Client: The target is a 50S ribosomal protein L7ae-like protein from Clostridia. Which site does this antibody Fv address?

Target sequence: MLDELKNGRKTVGIKQSLKAVEAGTARLLFIAKDADEKVVGNLKVLAQNSSIEIVYVDTMKQLGKACGIEVGASAACLLK

Starting Fv: VH: EVTLKESGPALVKPTQTLTLTCTFSGFSISTGGIIAGWIRQPPGKALEWLANIEYNDEKYYNPSLKNRLTISKDTSKNQVVLTMTNMDPVDTATYYCARTKEIGLDVWGQGTMVTVSS VL: DIQMTQSPSSLSASVGDRVTITCLASEDVYNVFAWYQQKPGKAPKLLIYAAGVLESGVPSRFSGSGSGTDYTLTISSLQPEDFATYYCQQDVSSPETFGGGTKVEIK

Folding the sequences together gives this model.
Amino acid sequence: MLDELKNGRKTVGIKQSLKAVEAGTARLLFIAKDADEKVVGNLKVLAQNSSIEIVYVDTMKQLGKACGIEVGASAACLLK
Amino acid sequence: EVTLKESGPALVKPTQTLTLTCTFSGFSISTGGIIAGWIRQPPGKALEWLANIEYNDEKYYNPSLKNRLTISKDTSKNQVVLTMTNMDPVDTATYYCARTKEIGLDVWGQGTMVTVSS
Amino acid sequence: DIQMTQSPSSLSASVGDRVTITCLASEDVYNVFAWYQQKPGKAPKLLIYAAGVLESGVPSRFSGSGSGTDYTLTISSLQPEDFATYYCQQDVSSPETFGGGTKVEIK
Repeated sequence: MLDELKNGRKTVGIKQSLKAVEAGTARLLFIAKDADEKVVGNLKVLAQNSSIEIVYVDTMKQLGKACGIEVGASAACLLK
Repeated sequence: EVTLKESGPALVKPTQTLTLTCTFSGFSISTGGIIAGWIRQPPGKALEWLANIEYNDEKYYNPSLKNRLTISKDTSKNQVVLTMTNMDPVDTATYYCARTKEIGLDVWGQGTMVTVSS
Repeated sequence: DIQMTQSPSSLSASVGDRVTITCLASEDVYNVFAWYQQKPGKAPKLLIYAAGVLESGVPSRFSGSGSGTDYTLTISSLQPEDFATYYCQQDVSSPETFGGGTKVEIK
């Protein structure tokens, strides 16, 4: 699943991932366990309400690396 | 330390095209999740969002200005560029560039005042 | 478009007072919401993001609360350097929109 973030259709970041969940274009949501709950909390609730699977990644650094970037990411989506 | 600096003309004539450049220092505009944007503020008035460009080159424009704005980036120069066509005296404002890393515009340029007059 | 109705448009308060500024969104913004401080002649400065997370270097007397459509900025003990105009902003949907601002004067 993380392997798909490298080259797959994706969003990176809270704002872009929220838009994908709201639009119904998100297939899978990744959330970093060390992200601030105030930052990711509403995104988690929206994904659960939309029956989107949430996959947790240990750190923002690991999620950022999986997305092919040099900085951490709190959230990312794979798109349908 | 991340800084942004706007550059461009201080004075343009009505009908001319304004080109503004925002130069990032200490951070790459290609960083995933990063959104760069432009905001303006007429003297004594509230902030108005103009446009955003995302790291993946996705672009969003204020619909009230839609056919007048073009945003782009030059990754080799670490710059974001805004053009605004058909300038009018009502477009006189301070123009800011800013970035969003997650939520909120966490870094702003100092702003550049653009006056539109004959 | 999401309208941001900010109140009051201005207020005057004494050093040490508790100041409360409110912002109402025309629809749910899902805490994709921020508060800014702007002093005359300066760029705005991010104070609070995600409705309640303090930006680094912002004094703890500033706090944000709210969810959904109703958001509040509180200054628990107003200081002379807090003279400024404060703006709320939603960024959940395009176009991004700001509130009209609240000018805080210290008297």

Consultant: The site combines helical residues, including I14, K15, Q16, L18, K19, E22, K38, V39 and N42, with the strand from K10 to V12 and loop residues such as D36, I69, V71 and S74. Antibody residues carry HC or LC for heavy or light chain, and unprefixed residues are the target's. Numbering is sequential along each chain. All structures and binding outcomes here are computer predictions, not measurements. Each design is compared with the parent sequence, the best one up to that point.

Client: LC V53 in CDR-L2 rests against D36 and K38. What does LC V53N do?

Consultant: It gives a far poorer predicted binder, with no reliable placement on the target. Asparagine is similar in size but polar, so this spot probably favors a nonpolar surface against the K38 side chain.

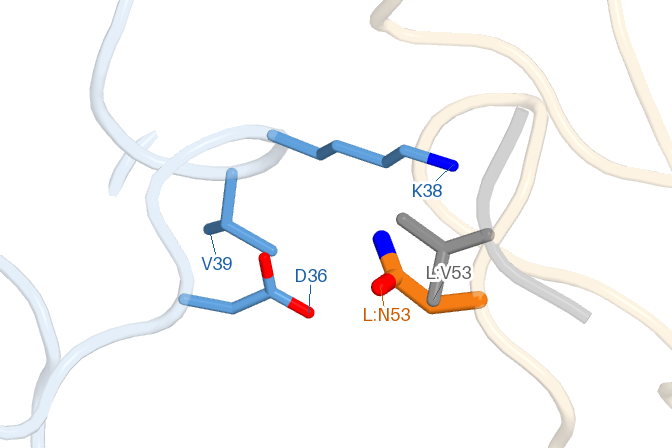
LC V53N, with the old side chain gray, the new one orange, and target D36, K38 and V39 blue. The close-ups each come from a single predicted structure, whose polar contacts are dashed; the text goes by what most predictions agree on, which may be fewer bonds.

Client: HC G32 in CDR-H1 only grazes V12, I69 and V71. How about HC G32N?

Consultant: Predicted binding is about the same, so the parent sequence stays. The asparagine meets I69 and hydrogen-bonds to the C67 backbone, perhaps only repaying the cost of shedding water from its amide.

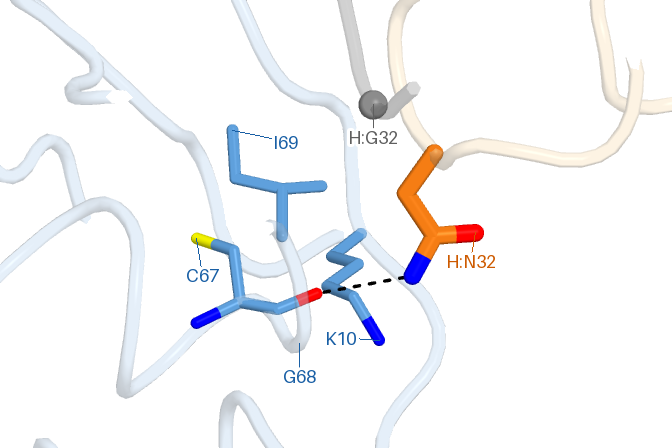
HC G32N beside target C67, G68 and I69.

Client: LC D91 in CDR-L3 lies against K15 and forms a salt bridge with it. And LC D91E?

Consultant: This design is a better predicted binder and becomes the parent sequence. Glutamate keeps both interactions, and LC A50 gains contact with K38. The extra methylene may let the carboxylate meet the lysine with less strain.

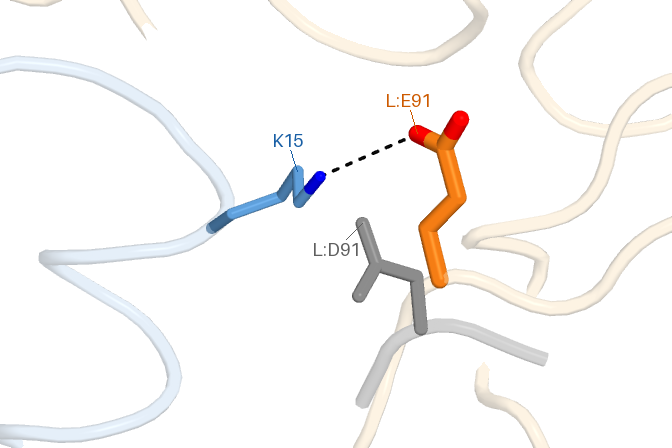
LC D91E beside target K15.

Client: LC G52 in CDR-L2 just brushes K38. What happens with LC G52R?

Consultant: The result is a much poorer predicted binder, and no dependable complex emerges. A long, positive side chain may be both crowded here and repelled by K38.

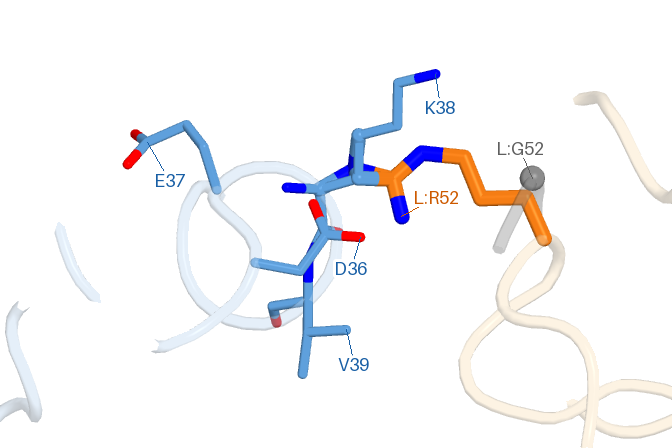
LC G52R near target D36, E37, K38 and V39.

Client: HC T31 contacts V71, while HC E102 in CDR-H3 hydrogen-bonds to the backbone and side chain of S74. What about HC T31V + HC E102N?

Consultant: Together they make a far poorer predicted binder. HC V31 hardly reaches V71, and HC N102 leaves S74, merely skimming I14 and K15. HC E54 also loses Q16 and its K19 salt bridge, though LC N31 gains N42 and LC V32 gains L18. Losing the S74 bonds is a plausible cause, but the substitutions' effects cannot be separated.

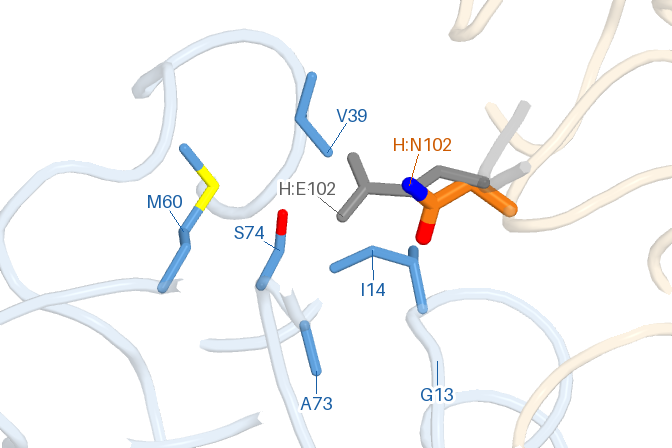
HC E102N near target I14, A73 and S74.

Client: Back at HC G32, with its faint contacts to V12, I69 and V71, how does HC G32L fare?

Consultant: It is neither a better nor a poorer predicted binder, and glycine stays. Leucine leans on I69, while HC Y55 loses its packing against V12. Since asparagine is neutral too, reaching I69 from here seems to bring little net benefit.

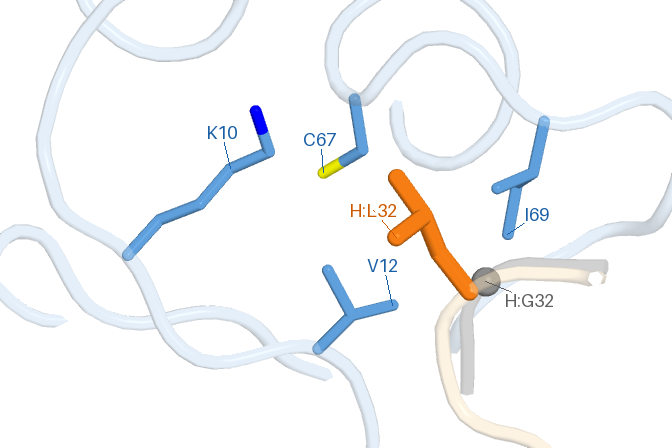
HC G32L near target V12, C67 and I69.

Client: What if HC E102, the hydrogen-bond partner of S74, changes alone, as HC E102F?

Consultant: That is a far poorer predicted binder, whose position on the target is uncertain. Phenylalanine is bulky and cannot replace those hydrogen bonds. Along with the asparagine design, this suggests a need for glutamate's reach and carboxylate.

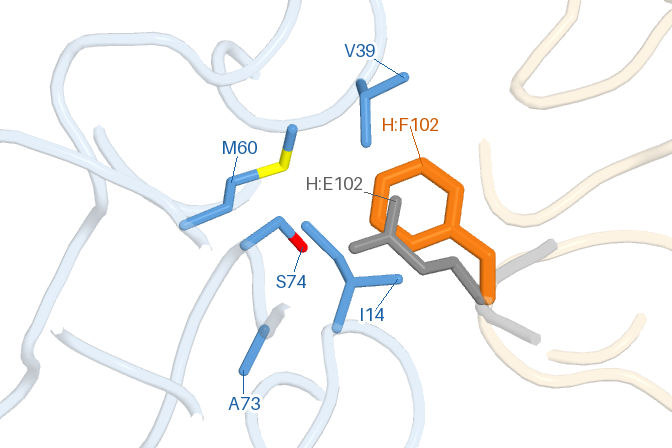
HC E102F among target I14, V39, M60 and S74.

Client: HC Y60 lightly touches K19, and LC A50 sits against K38 and V39. What comes of HC Y60Q + LC A50V?

Consultant: The pair yields a poorer predicted binder. HC Q60 has no lasting contact, and LC V50 keeps only V39. K19 trades its salt bridge with HC E54 for one with LC E96, amid other shifts in packing. Valine may be too bulky, but either substitution could be responsible.

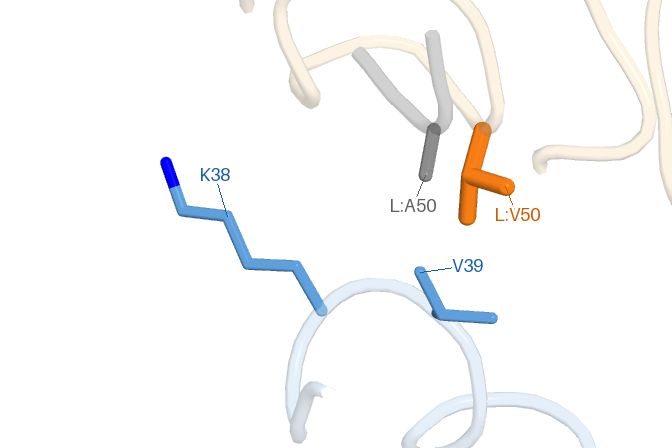
LC A50V beside target K38 and V39.

Client: And LC A50S alone, at that same contact with K38 and V39?

Consultant: It too is a poorer predicted binder. Serine holds V39 but loses K38, while HC E54 stops packing against Q16 and HC Y55 against V12. Alanine probably suits this spot by being both small and nonpolar.

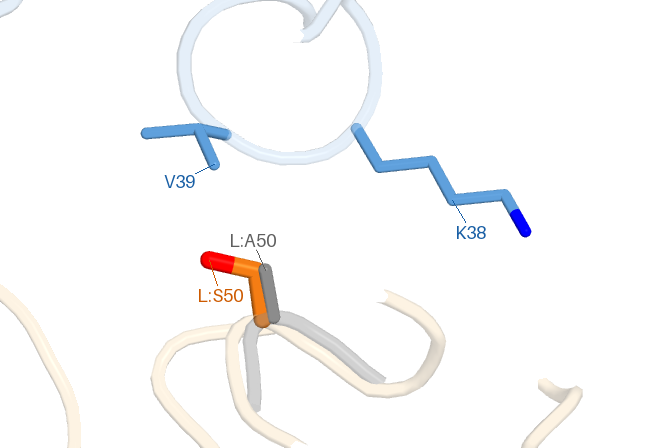
LC A50S beside target K38 and V39.

Client: LC G52 scarcely reaches K38. What does LC G52E give?

Consultant: A poorer predicted binder. Glutamate lies along K38 without a salt bridge, and although HC E54 gains a hydrogen bond to Q16, LC A50 loses K38 and LC Y30 loses L46. Both charges fare badly, arginine more so, which suggests that glycine's small size or backbone freedom matters.

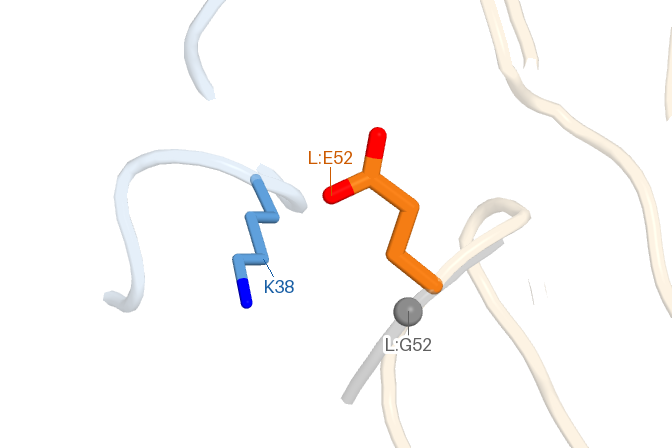
LC G52E beside target K38.

Client: LC E91 has both packing and a salt bridge with K15. How does LC E91Q compare?

Consultant: Glutamine makes it a poorer predicted binder. The packing survives, but the salt bridge is gone. Because the two side chains have nearly the same shape, this points to the charge itself.

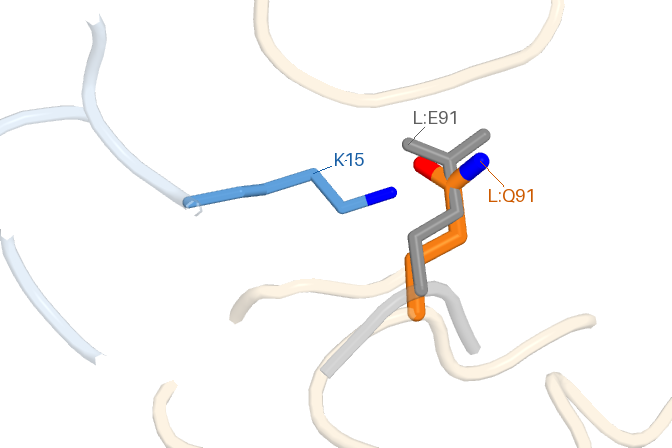
LC E91Q beside target K15.

Client: LC E96 in CDR-L3 also forms a salt bridge with K15. What about LC E96W?

Consultant: This is a much poorer predicted binder, lacking a trustworthy bound arrangement. Tryptophan removes a negative charge beside K15 and adds a large ring, and either change could be harmful.

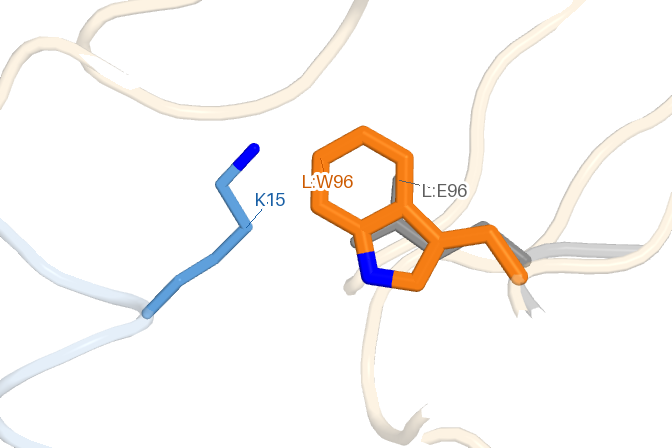
LC E96W near target K15.

Client: LC V32 in CDR-L1 rests on K15. How does LC V32W do?

Consultant: It comes out a far poorer predicted binder. Yet the tryptophan touches I14, K15 and L18, HC T31 gains I69 and HC Y60 gains K19, while LC Y30 loses L46. These contacts do not explain so large a drop, though crowding around K15 is possible.

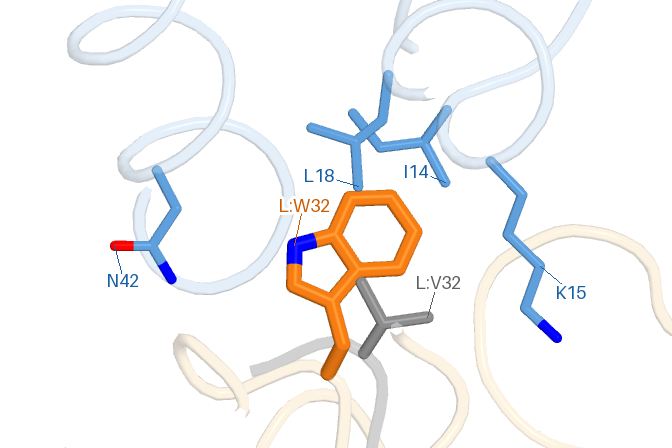
LC V32W among target I14, K15, L18 and N42.

Client: LC Y30, in the same loop, lies against N42 and L46 and makes a backbone hydrogen bond to N42. And LC Y30L?

Consultant: That design is a far better predicted binder and is the new parent sequence. Leucine keeps both interactions with N42 and contacts L18 instead of L46. A smaller aliphatic side chain may fit between these helices more comfortably than the ring.

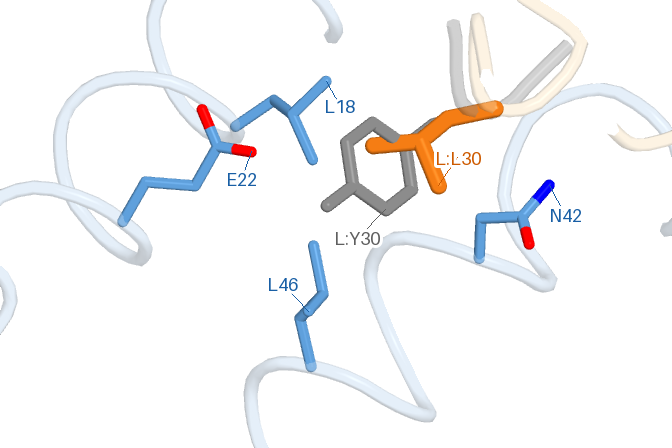
LC Y30L among target L18, E22, N42 and L46.

Client: HC K101 in CDR-H3 has no consistent target contact, and LC V92 in CDR-L3 only grazes L18. What does HC K101L + LC V92R do?

Consultant: The combination is a better predicted binder, and both substitutions enter the parent sequence. HC L101 settles against V71, LC R92 forms a salt bridge with E22, and HC Y60 gains a hydrogen bond to K19. Each new side chain matches its partner's chemistry, nonpolar with nonpolar and positive with negative, but neither can be credited alone.

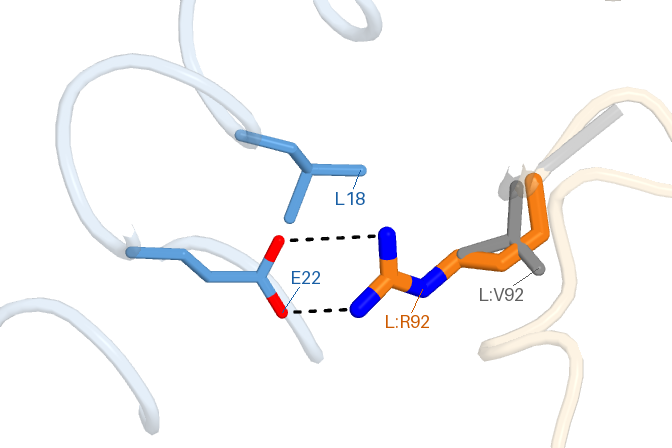
LC V92R beside target L18 and E22.

Client: HC Y55 in CDR-H2 hydrogen-bonds to the V12 backbone and leans on Q16. What about HC Y55W?

Consultant: It is about as good a predicted binder, so tyrosine remains. Tryptophan contacts K10 and Q16 and hydrogen-bonds to Q16, as HC E54 and HC N56 now do. Losing the V12 bond and the contact between HC L101 and V71 may cancel those gains.

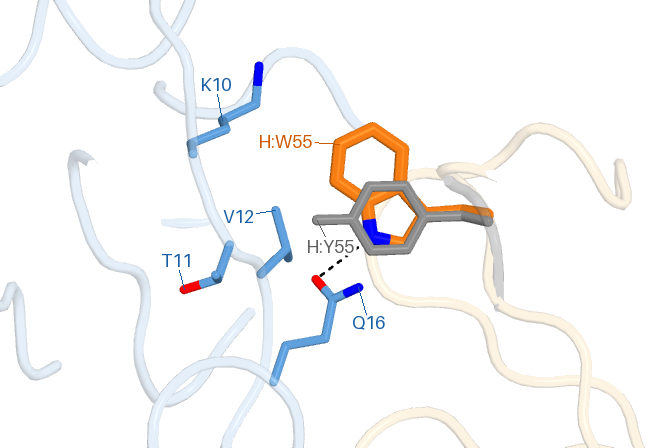
HC Y55W near target K10, V12 and Q16.

Client: HC I103 in CDR-H3 sits against I14. What follows from HC I103D?

Consultant: Aspartate makes a far poorer predicted binder. It still touches I14, and HC E102 gains a bond to the S74 backbone, but LC Y49 loses V39 and LC A50 loses K38. Burying a charge against nonpolar I14 is the likely cost.

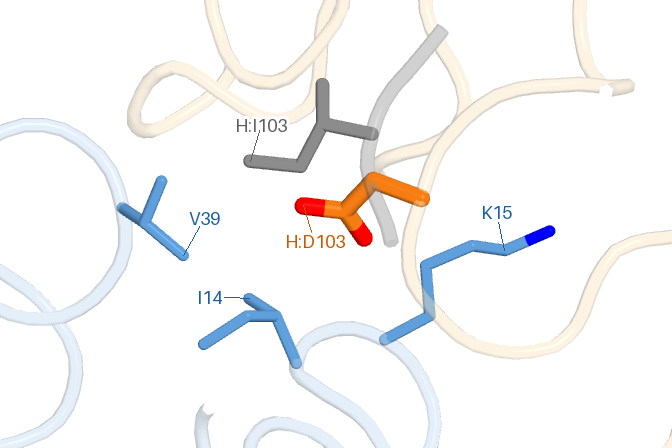
HC I103D near target I14, K15 and V39.

Client: Which design ranks highest overall?

Consultant: The one carrying HC K101L + LC Y30L + LC D91E + LC V92R. It is a far better predicted binder than the start, with a confidently modelled interface.

Its sequence: VH: EVTLKESGPALVKPTQTLTLTCTFSGFSISTGGIIAGWIRQPPGKALEWLANIEYNDEKYYNPSLKNRLTISKDTSKNQVVLTMTNMDPVDTATYYCARTLEIGLDVWGQGTMVTVSS VL: DIQMTQSPSSLSASVGDRVTITCLASEDVLNVFAWYQQKPGKAPKLLIYAAGVLESGVPSRFSGSGSGTDYTLTISSLQPEDFATYYCQQERSSPETFGGGTKVEIK

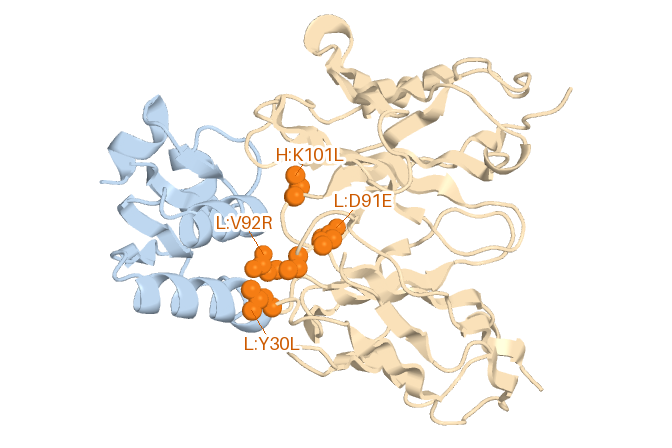
The whole final complex, with the target pale blue, the binder pale orange and the side chains that differ from the start as orange spheres.

Client: So what does this target want from a binder?

Consultant: The predictions favor glutamates at LC 91 and LC 96 around K15, and another at HC 102 to hydrogen-bond with S74. In the best design, HC E54 also pairs with K19 and LC R92 with E22. Around these they favor modest nonpolar side chains: LC L30 at N42, LC V32 at K15, LC A50 and LC V53 at K38, and HC I103 at I14. HC L101 at V71 fits that pattern, though its benefit is seen only together with LC R92.

HC 32 tolerates asparagine or leucine, and HC 55 tryptophan, without predicted gain. The predictions argue against removing the acids beside K15, placing large rings at LC 32, LC 96 or HC 102, putting polar groups at LC 50, LC 53 or HC 103, and replacing LC G52 with either charge.